Mutating a nanobody against a Bacillota HEAT repeat protein

The target is a HEAT repeat domain-containing protein from Bacillota: MELIQEYLSLVTDVVFPKEFSEKAYFADFSKEHNRKVTRMRKIAAEIEQKYPELKSEFCKMLSHENAGVRIWVAHHVLEVMNCDKSYRKAALKEIRNQARTDKTANGFGEKVWLKEWYKSHPKDRWI

Starting nanobody, numbered sequentially like the target: QVQLVESGGGLVQPGRSLRLSCAASGYTFSNITMAWYRQAPGKQRELVASILGDDTIEYADSVKGRFTISRDNGKNTVYLQMNSLKPEDTAVYYCNVYSGRYWGQGTQVTVSS

The predicted pose of the binder on its target:
């Protein structure tokens, strides 16, 4: 299976969970969620380390039609990959935009992420 | 694998207190942001409290003055002290790290007379 297709399948499941119950939500759902998130991060790291020819295709998902996909891709571009400045700038712009405009808990989470990110990457405030 | 385990939930009468704990494993959590979220049936998940890596603390307006977030980095644990509980605090409470990346399974808090 191509790594890009596996990542897209996982992020789609994370953004649009298909089935749940209150019991599944408490135990199995969070465990499955955390497993998928861990695998997504490993895929991004594997592309960076072993398949640099796939980095451009991965980063093009920053233009995905769905905001949930864009935000996960943006985080992995910044956190685990060494992408060109244009992709890094696009990822930060996506996170800033969702932090500003998403009034749900997800948008608040992006505000918190930006505060932490700028403490360790202060020059990123200006790109 | 990252795991977060919440505990301390239960059924209590209005006006009483509960203390929630979230123990984290599989990652080093010192100086990272940890947060509590809650979700009541039929409602969207909402932030309750967060503690940033520099110990900056934020609360939702609905819980200010009643809830206190704290952490013990030596135990990789974050706490939520909930005082003066109201029926509207009834929800599943979730621990979260990395600003929405990893979630615990939740602990039920029910405030009912």
């Amino acid at each position: 299976m191509e790594l890009i297709q596996e990542y897209l399948s996982l992020v789609t499941d994370v953004v649009f969970p298909k089935e749940f119950s209150e019991k599944a939500y408490f135990a199995d759902f969070s465990k499955e969620h955390n497993r998928k998130v861990t695998r997504m991060r490993k895929i991004a790291a594997e592309i960076e380390q072993k398949y640099p020819e796939l980095k451009s295709e991965f980063c093009k998902m920053l233009s995905h039609e769905n905001a949930g996909v864009r935000i996960w891709v943006a985080h992995h571009v910044l956190e685990v990959m060494n992408c060109d400045k244009s992709y890094r700038k696009a990822a930060l712009k996506e996170i800033r935009n969702q932090a500003r405009t998403d009034k749900t808990a997800n948008g608040f989470g992006e505000k918190v992420w930006l505060k932490e990110w700028y403490k360790s990457h202060p020059k990123d405030r200006w790109i | 694998q990252v795991q977060l385990v919440e505990s301390g939930g239960g059924l209590v009468q209005p006006g009483r207190s509960l203390r929630l704990s979230c123990a984290a494993s599989g990652y080093t959590f010192s100086n990272i942001t940890m947060a509590w979220y809650r979700q009541a049936p039929g409602k969207q998940r909402e932030l309750v409290a967060s503690i940033l890596g520099d110990d900056t603390i934020e609360y939702a307006d609905s819980v200010k003055g009643r809830f206190t977030i704290s952490r013990d980095n030596g135990k990789n644990t974050v706490y939520l002290q909930m005082n003066s509980l109201k029926p509207e605090d009834t929800a599943v409470y979730y621990c979260n790290v990395y600003s929405g990346r990893y979630w615990g399974q939740g602990t039920q808090v029910t405030v009912s007379s």

None of these binders has been made or tested; all structures and binding effects are predictions.

The first trial assesses R101H in CDR3, and the binder is predicted to perform about like the starting design, which remains the working design. Histidine keeps the backbone hydrogen bond to target H33 and the contact with W72, but loses H75 and the salt bridge to E79. Those extra arginine contacts appear dispensable here.

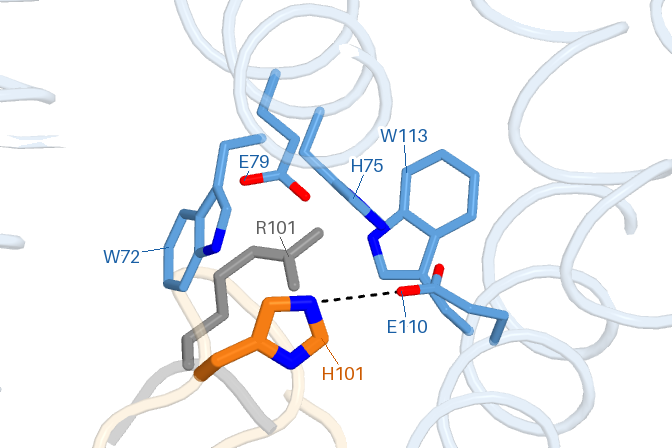
R101H near target W72, H75 and E79, with the old side chain gray, the new one orange and target residues blue. The close-ups each come from a single predicted structure, whose polar contacts are dashed; the description keeps to bonds found in a majority of the models.

G53Q in CDR2 with Y102H in CDR3 is predicted to be unfavorable for binding. Q53 keeps the backbone bond to target E116 and also rests against it. H102 gains a hydrogen bond to target T38 but leaves V37, possibly a poor trade for tyrosine's hydrophobic contact, though either mutation could be responsible.

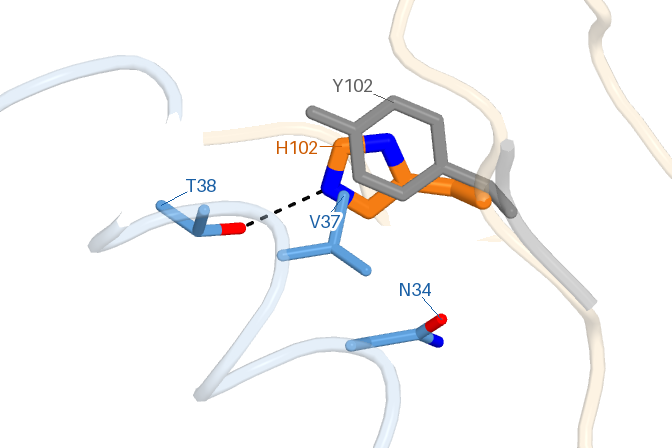
Y102H with target N34, V37 and T38.

With S50K in CDR2 and S99T, the modelled binder holds the target far less firmly. S50 only grazes target F108, while S99 sits against G109 and W113, bonding to the latter's backbone. The larger replacements might crowd these sites, but the variant has no reliable docked arrangement to explain the loss.

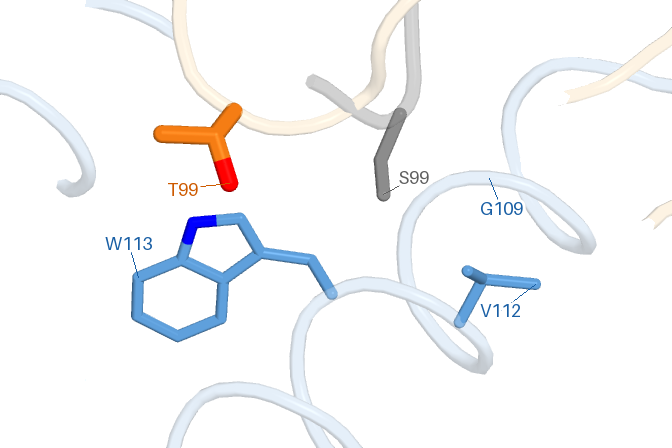
S99T laid onto the earlier design's pose, near target G109, V112 and W113.

With Y98R in place in CDR3, predicted binding is stronger, and this becomes the working design. Tyrosine makes no consistent contact, whereas the long, positive arginine lies against target G109, hydrogen-bonds to its backbone and forms a salt bridge with E110. CDR2 also gains contacts with target V112 and K119, so the benefit may extend beyond the new charge pair.

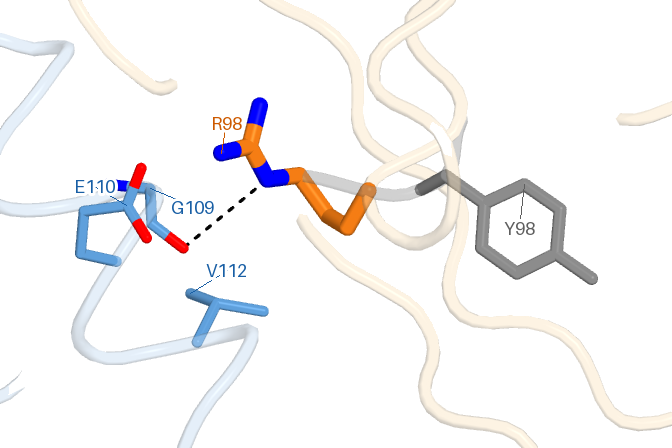
Y98R with target G109, E110 and V112.

Next come D54N in CDR2 and R98F, and the binder is predicted to underperform the working design by a wide margin. Neutral N54 loses the salt bridge to target K119, and F98 touches G109 without arginine's polar bonds. Two charge pairs go at once and the binder shifts on the target, so the cost can't be apportioned.

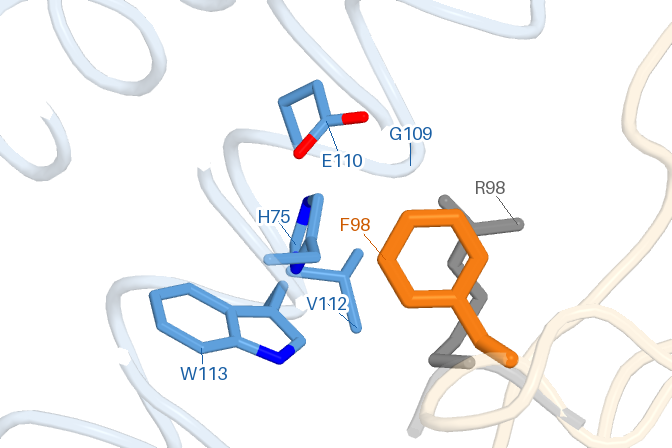
R98F with target G109, E110 and W113.

R98S with R101L is computed to be strongly unfavorable. In the working design both arginines pair with target E110, and neither replacement can. Short S98 only brushes target W113, while L101 keeps H33 and W72 but loses H75. CDR2 contacts thin out too.

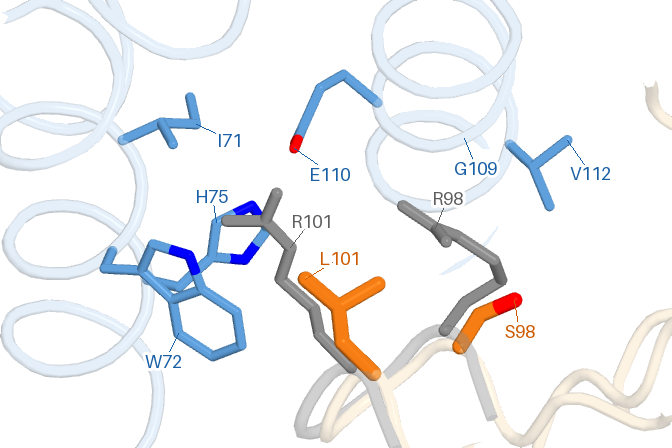
R101L and R98S with target W72, H75, G109 and E110.

With S50R and L52R in CDR2, the binder is expected to grip the target much less firmly. R50 reaches target F108 as well as V112, but R52 gives up leucine's close contact with K115 and K119, and binder G53 and T56 lose hydrogen bonds. Extra bulk and positive charge beside two target lysines plausibly unsettle the loop.

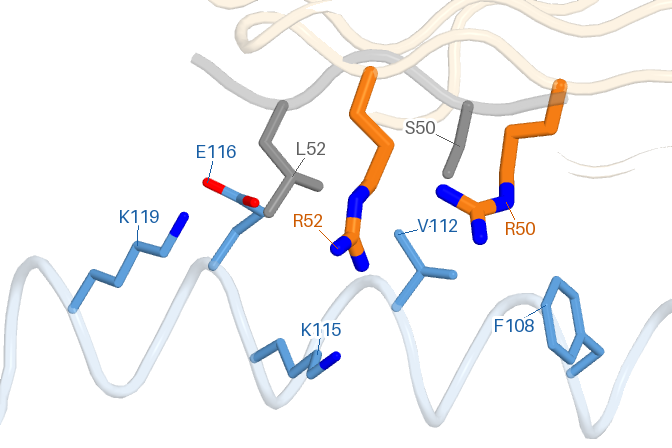
L52R and S50R with target F108, V112, K115 and K119.

With R101V in place, predicted binding is weaker than for the working design. Valine keeps target H33 and W72 but loses H75 and E110, and binder G100 loses its backbone bond to E79. Since histidine was tolerated earlier without a salt bridge, valine's branching next to the backbone may matter more than the missing charge.

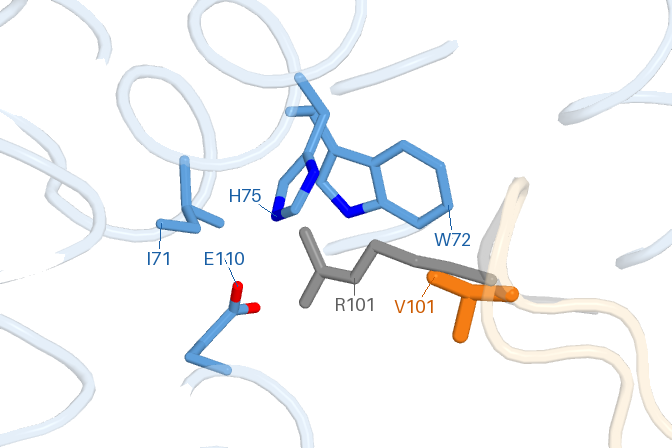
R101V with target W72, H75 and E110.

The next trial pairs G100P with R101G, and the binder is predicted to outperform the working design, so both are carried forward. P100 trades the backbone bond to target E79 for contact with R41, and binder S99 now bonds to E79. G101 keeps only the backbone bond to target H33. Rigid proline beside flexible glycine may suit the loop's turn well enough to offset arginine's lost contacts. Binder D54 also ends up near the like-charged target E116.

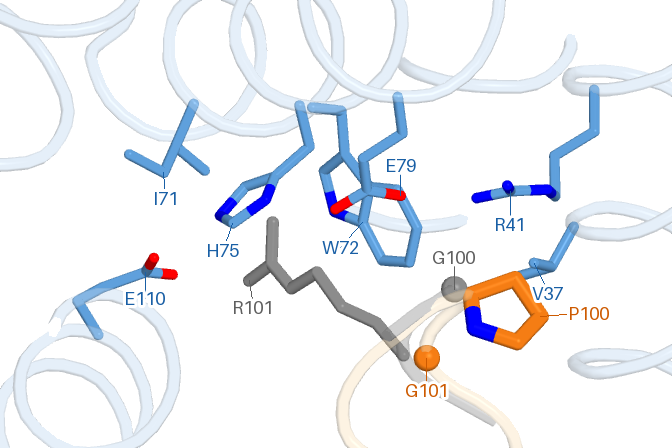
R101G and G100P with target R41, W72, E79 and E110.

L52I with P100S is modelled as very unfavorable for binding. I52 contacts target V112, K115 and E116 instead of K119, and binder G53 loses its bond to E116. S100 barely reaches target R41 and lacks proline's rigidity. Both loops are disturbed, and either could account for the drop.

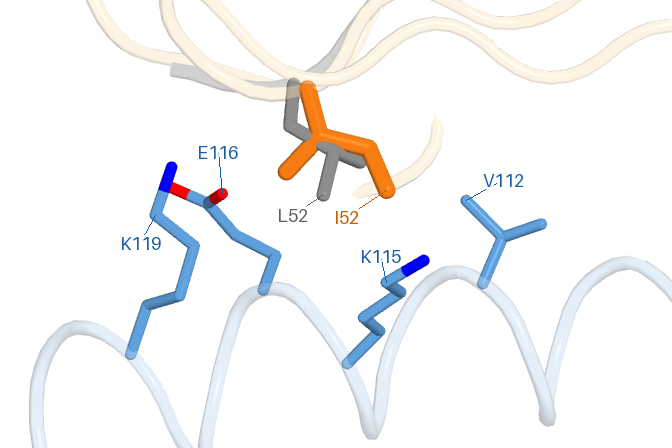
L52I with target V112, K115, E116 and K119.

With T56M in CDR2 and G101S, the predicted hold on the target is far weaker. Methionine leans on target K115 but cannot replace threonine's hydrogen bond to K119. S101 loses the backbone bond to target H33, perhaps because the reshaped loop needs glycine's freedom, although this pair doesn't isolate that effect.

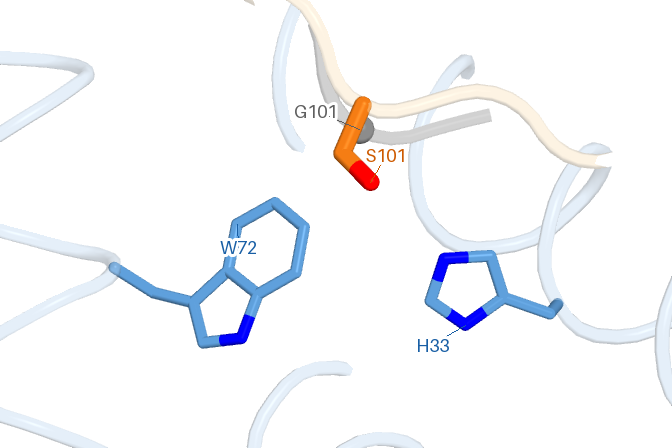
G101S with target H33 and W72.

With T56S and R98Y in place, computed binding is weaker. Serine retains the hydroxyl and the bond to target K119. Y98 touches target H75, G109, E110 and W113, but swaps the E110 salt bridge for a hydrogen bond, and binder S50 leaves V112. Broader contact at 98 doesn't guarantee a better design.

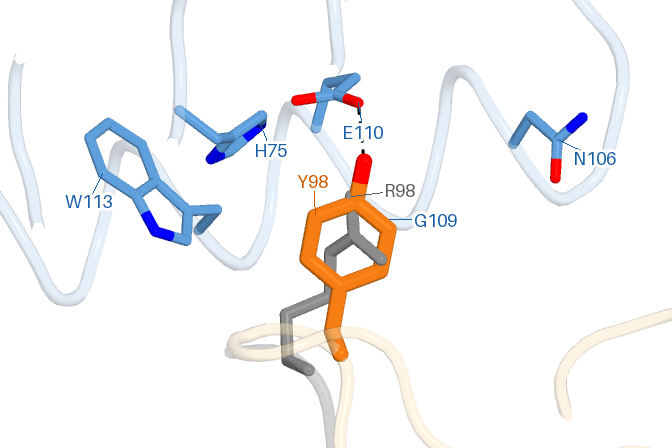
R98Y with target H75, G109, E110 and W113.

L52N is assessed alone, and the binder is predicted to fall short of the working design. Asparagine hydrogen-bonds to target E116 but abandons K119, while binder S50, G53 and D54 each lose a contact. Leucine's value may lie in fitting against the lysine's hydrocarbon stem and positioning its own neighbors.

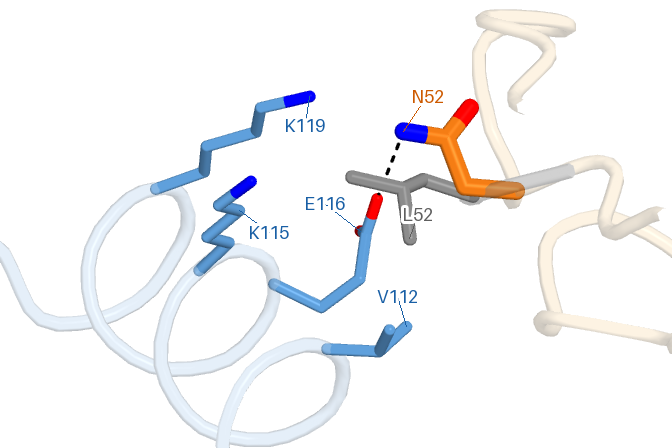
N52 from the L52N mutation with target V112, K115, E116 and K119.

L52R with R98Y is predicted to be strongly unfavorable. R52 gains a salt bridge to target E116 and a bond to the K115 backbone, yet both it and binder T56 lose K119. Y98 keeps only target W113. The new charge pair apparently can't make up for these losses.

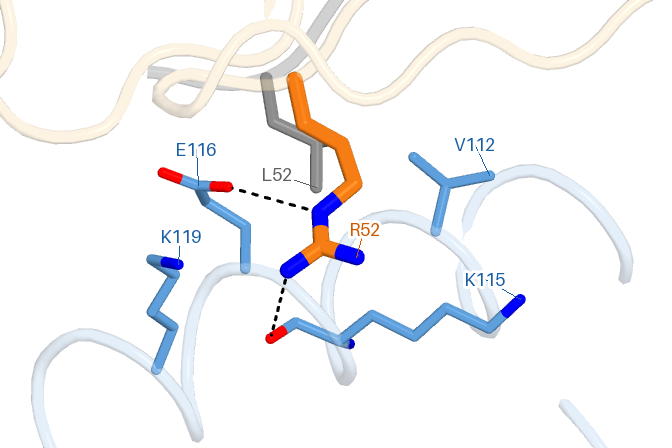
L52R with target V112, K115, E116 and K119.

With S99N, the modelled binder holds on much less firmly. The longer amide hydrogen-bonds to target R41 instead of E79, and over in CDR2, G53 loses its backbone bond to target E116. That suggests a small hydroxyl at 99 helps seat the whole binder.

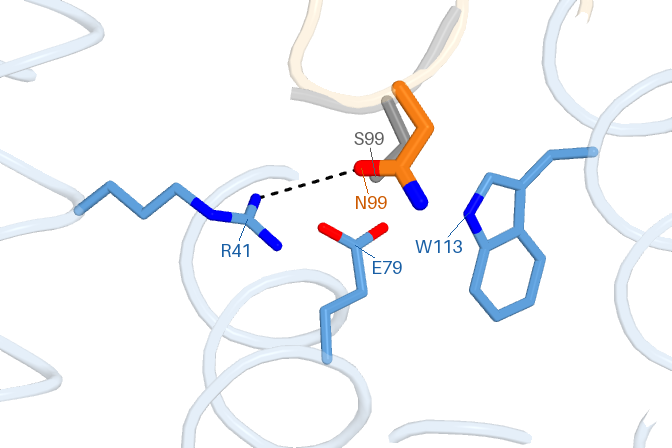
S99N with target R41, E79 and W113.

With F29L in CDR1 and R98V in place, predicted binding is stronger, and both are kept. Neither residue at 29 contacts the target consistently. V98 stays against target W113 and gives up G109 and the E110 salt bridge. Meanwhile binder T33 gains a hydrogen bond to target E116, and D54 no longer sits close to that like charge. These shifts may outweigh the lost bridge, but neither mutation can be credited alone.

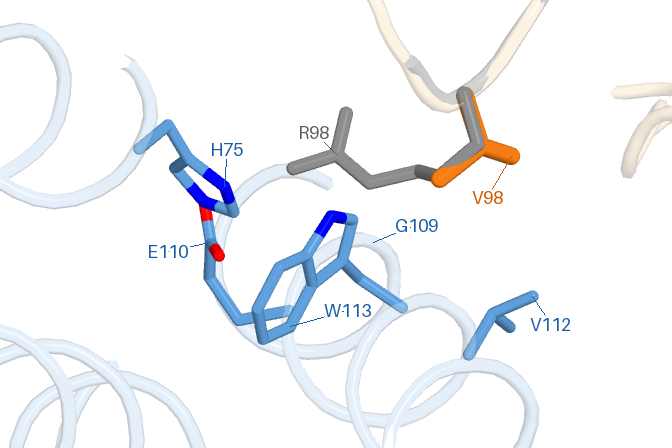
R98V with target G109, E110 and W113.

This is the best design overall, carrying F29L, Y98V, G100P and R101G. It has a confidently modelled interface and is predicted to bind far better than the start: QVQLVESGGGLVQPGRSLRLSCAASGYTLSNITMAWYRQAPGKQRELVASILGDDTIEYADSVKGRFTISRDNGKNTVYLQMNSLKPEDTAVYYCNVVSPGYWGQGTQVTVSS

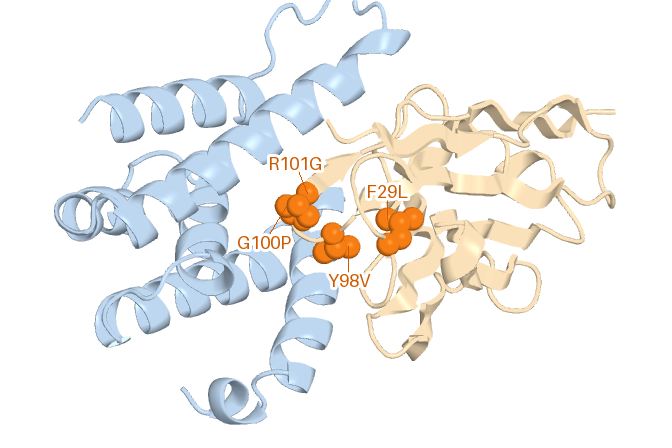
The final complex, with the target pale blue, the binder pale orange and changed side chains as orange spheres.

Against the target helix bearing V112, K115, E116 and K119, the predictions favor a small S50, a hydrophobic L52, a hydroxyl at 56, and acidic D54 and E58 to meet the lysines. Binder T33 and the G53 backbone supply hydrogen bonds to target E116.

In CDR3 they favor serine at 99 for target E79, and the proline-glycine pair at 100 and 101 for R41 and H33. Position 98 can work with arginine reaching target E110 or, alongside L29, with compact valine against W113. Aromatic Y102 and framework W103 cover the target's H33 to T38 stretch, while framework Y37, R45 and L47 meet A105 and F108, though the framework contacts were never probed by mutation.

The predictions argue against replacing L52, enlarging S50 or S99, or breaking up the proline-glycine pair, with the caution that much of this evidence comes from double mutations. Above all, they disfavor a new local bond that comes at the price of the surrounding contacts.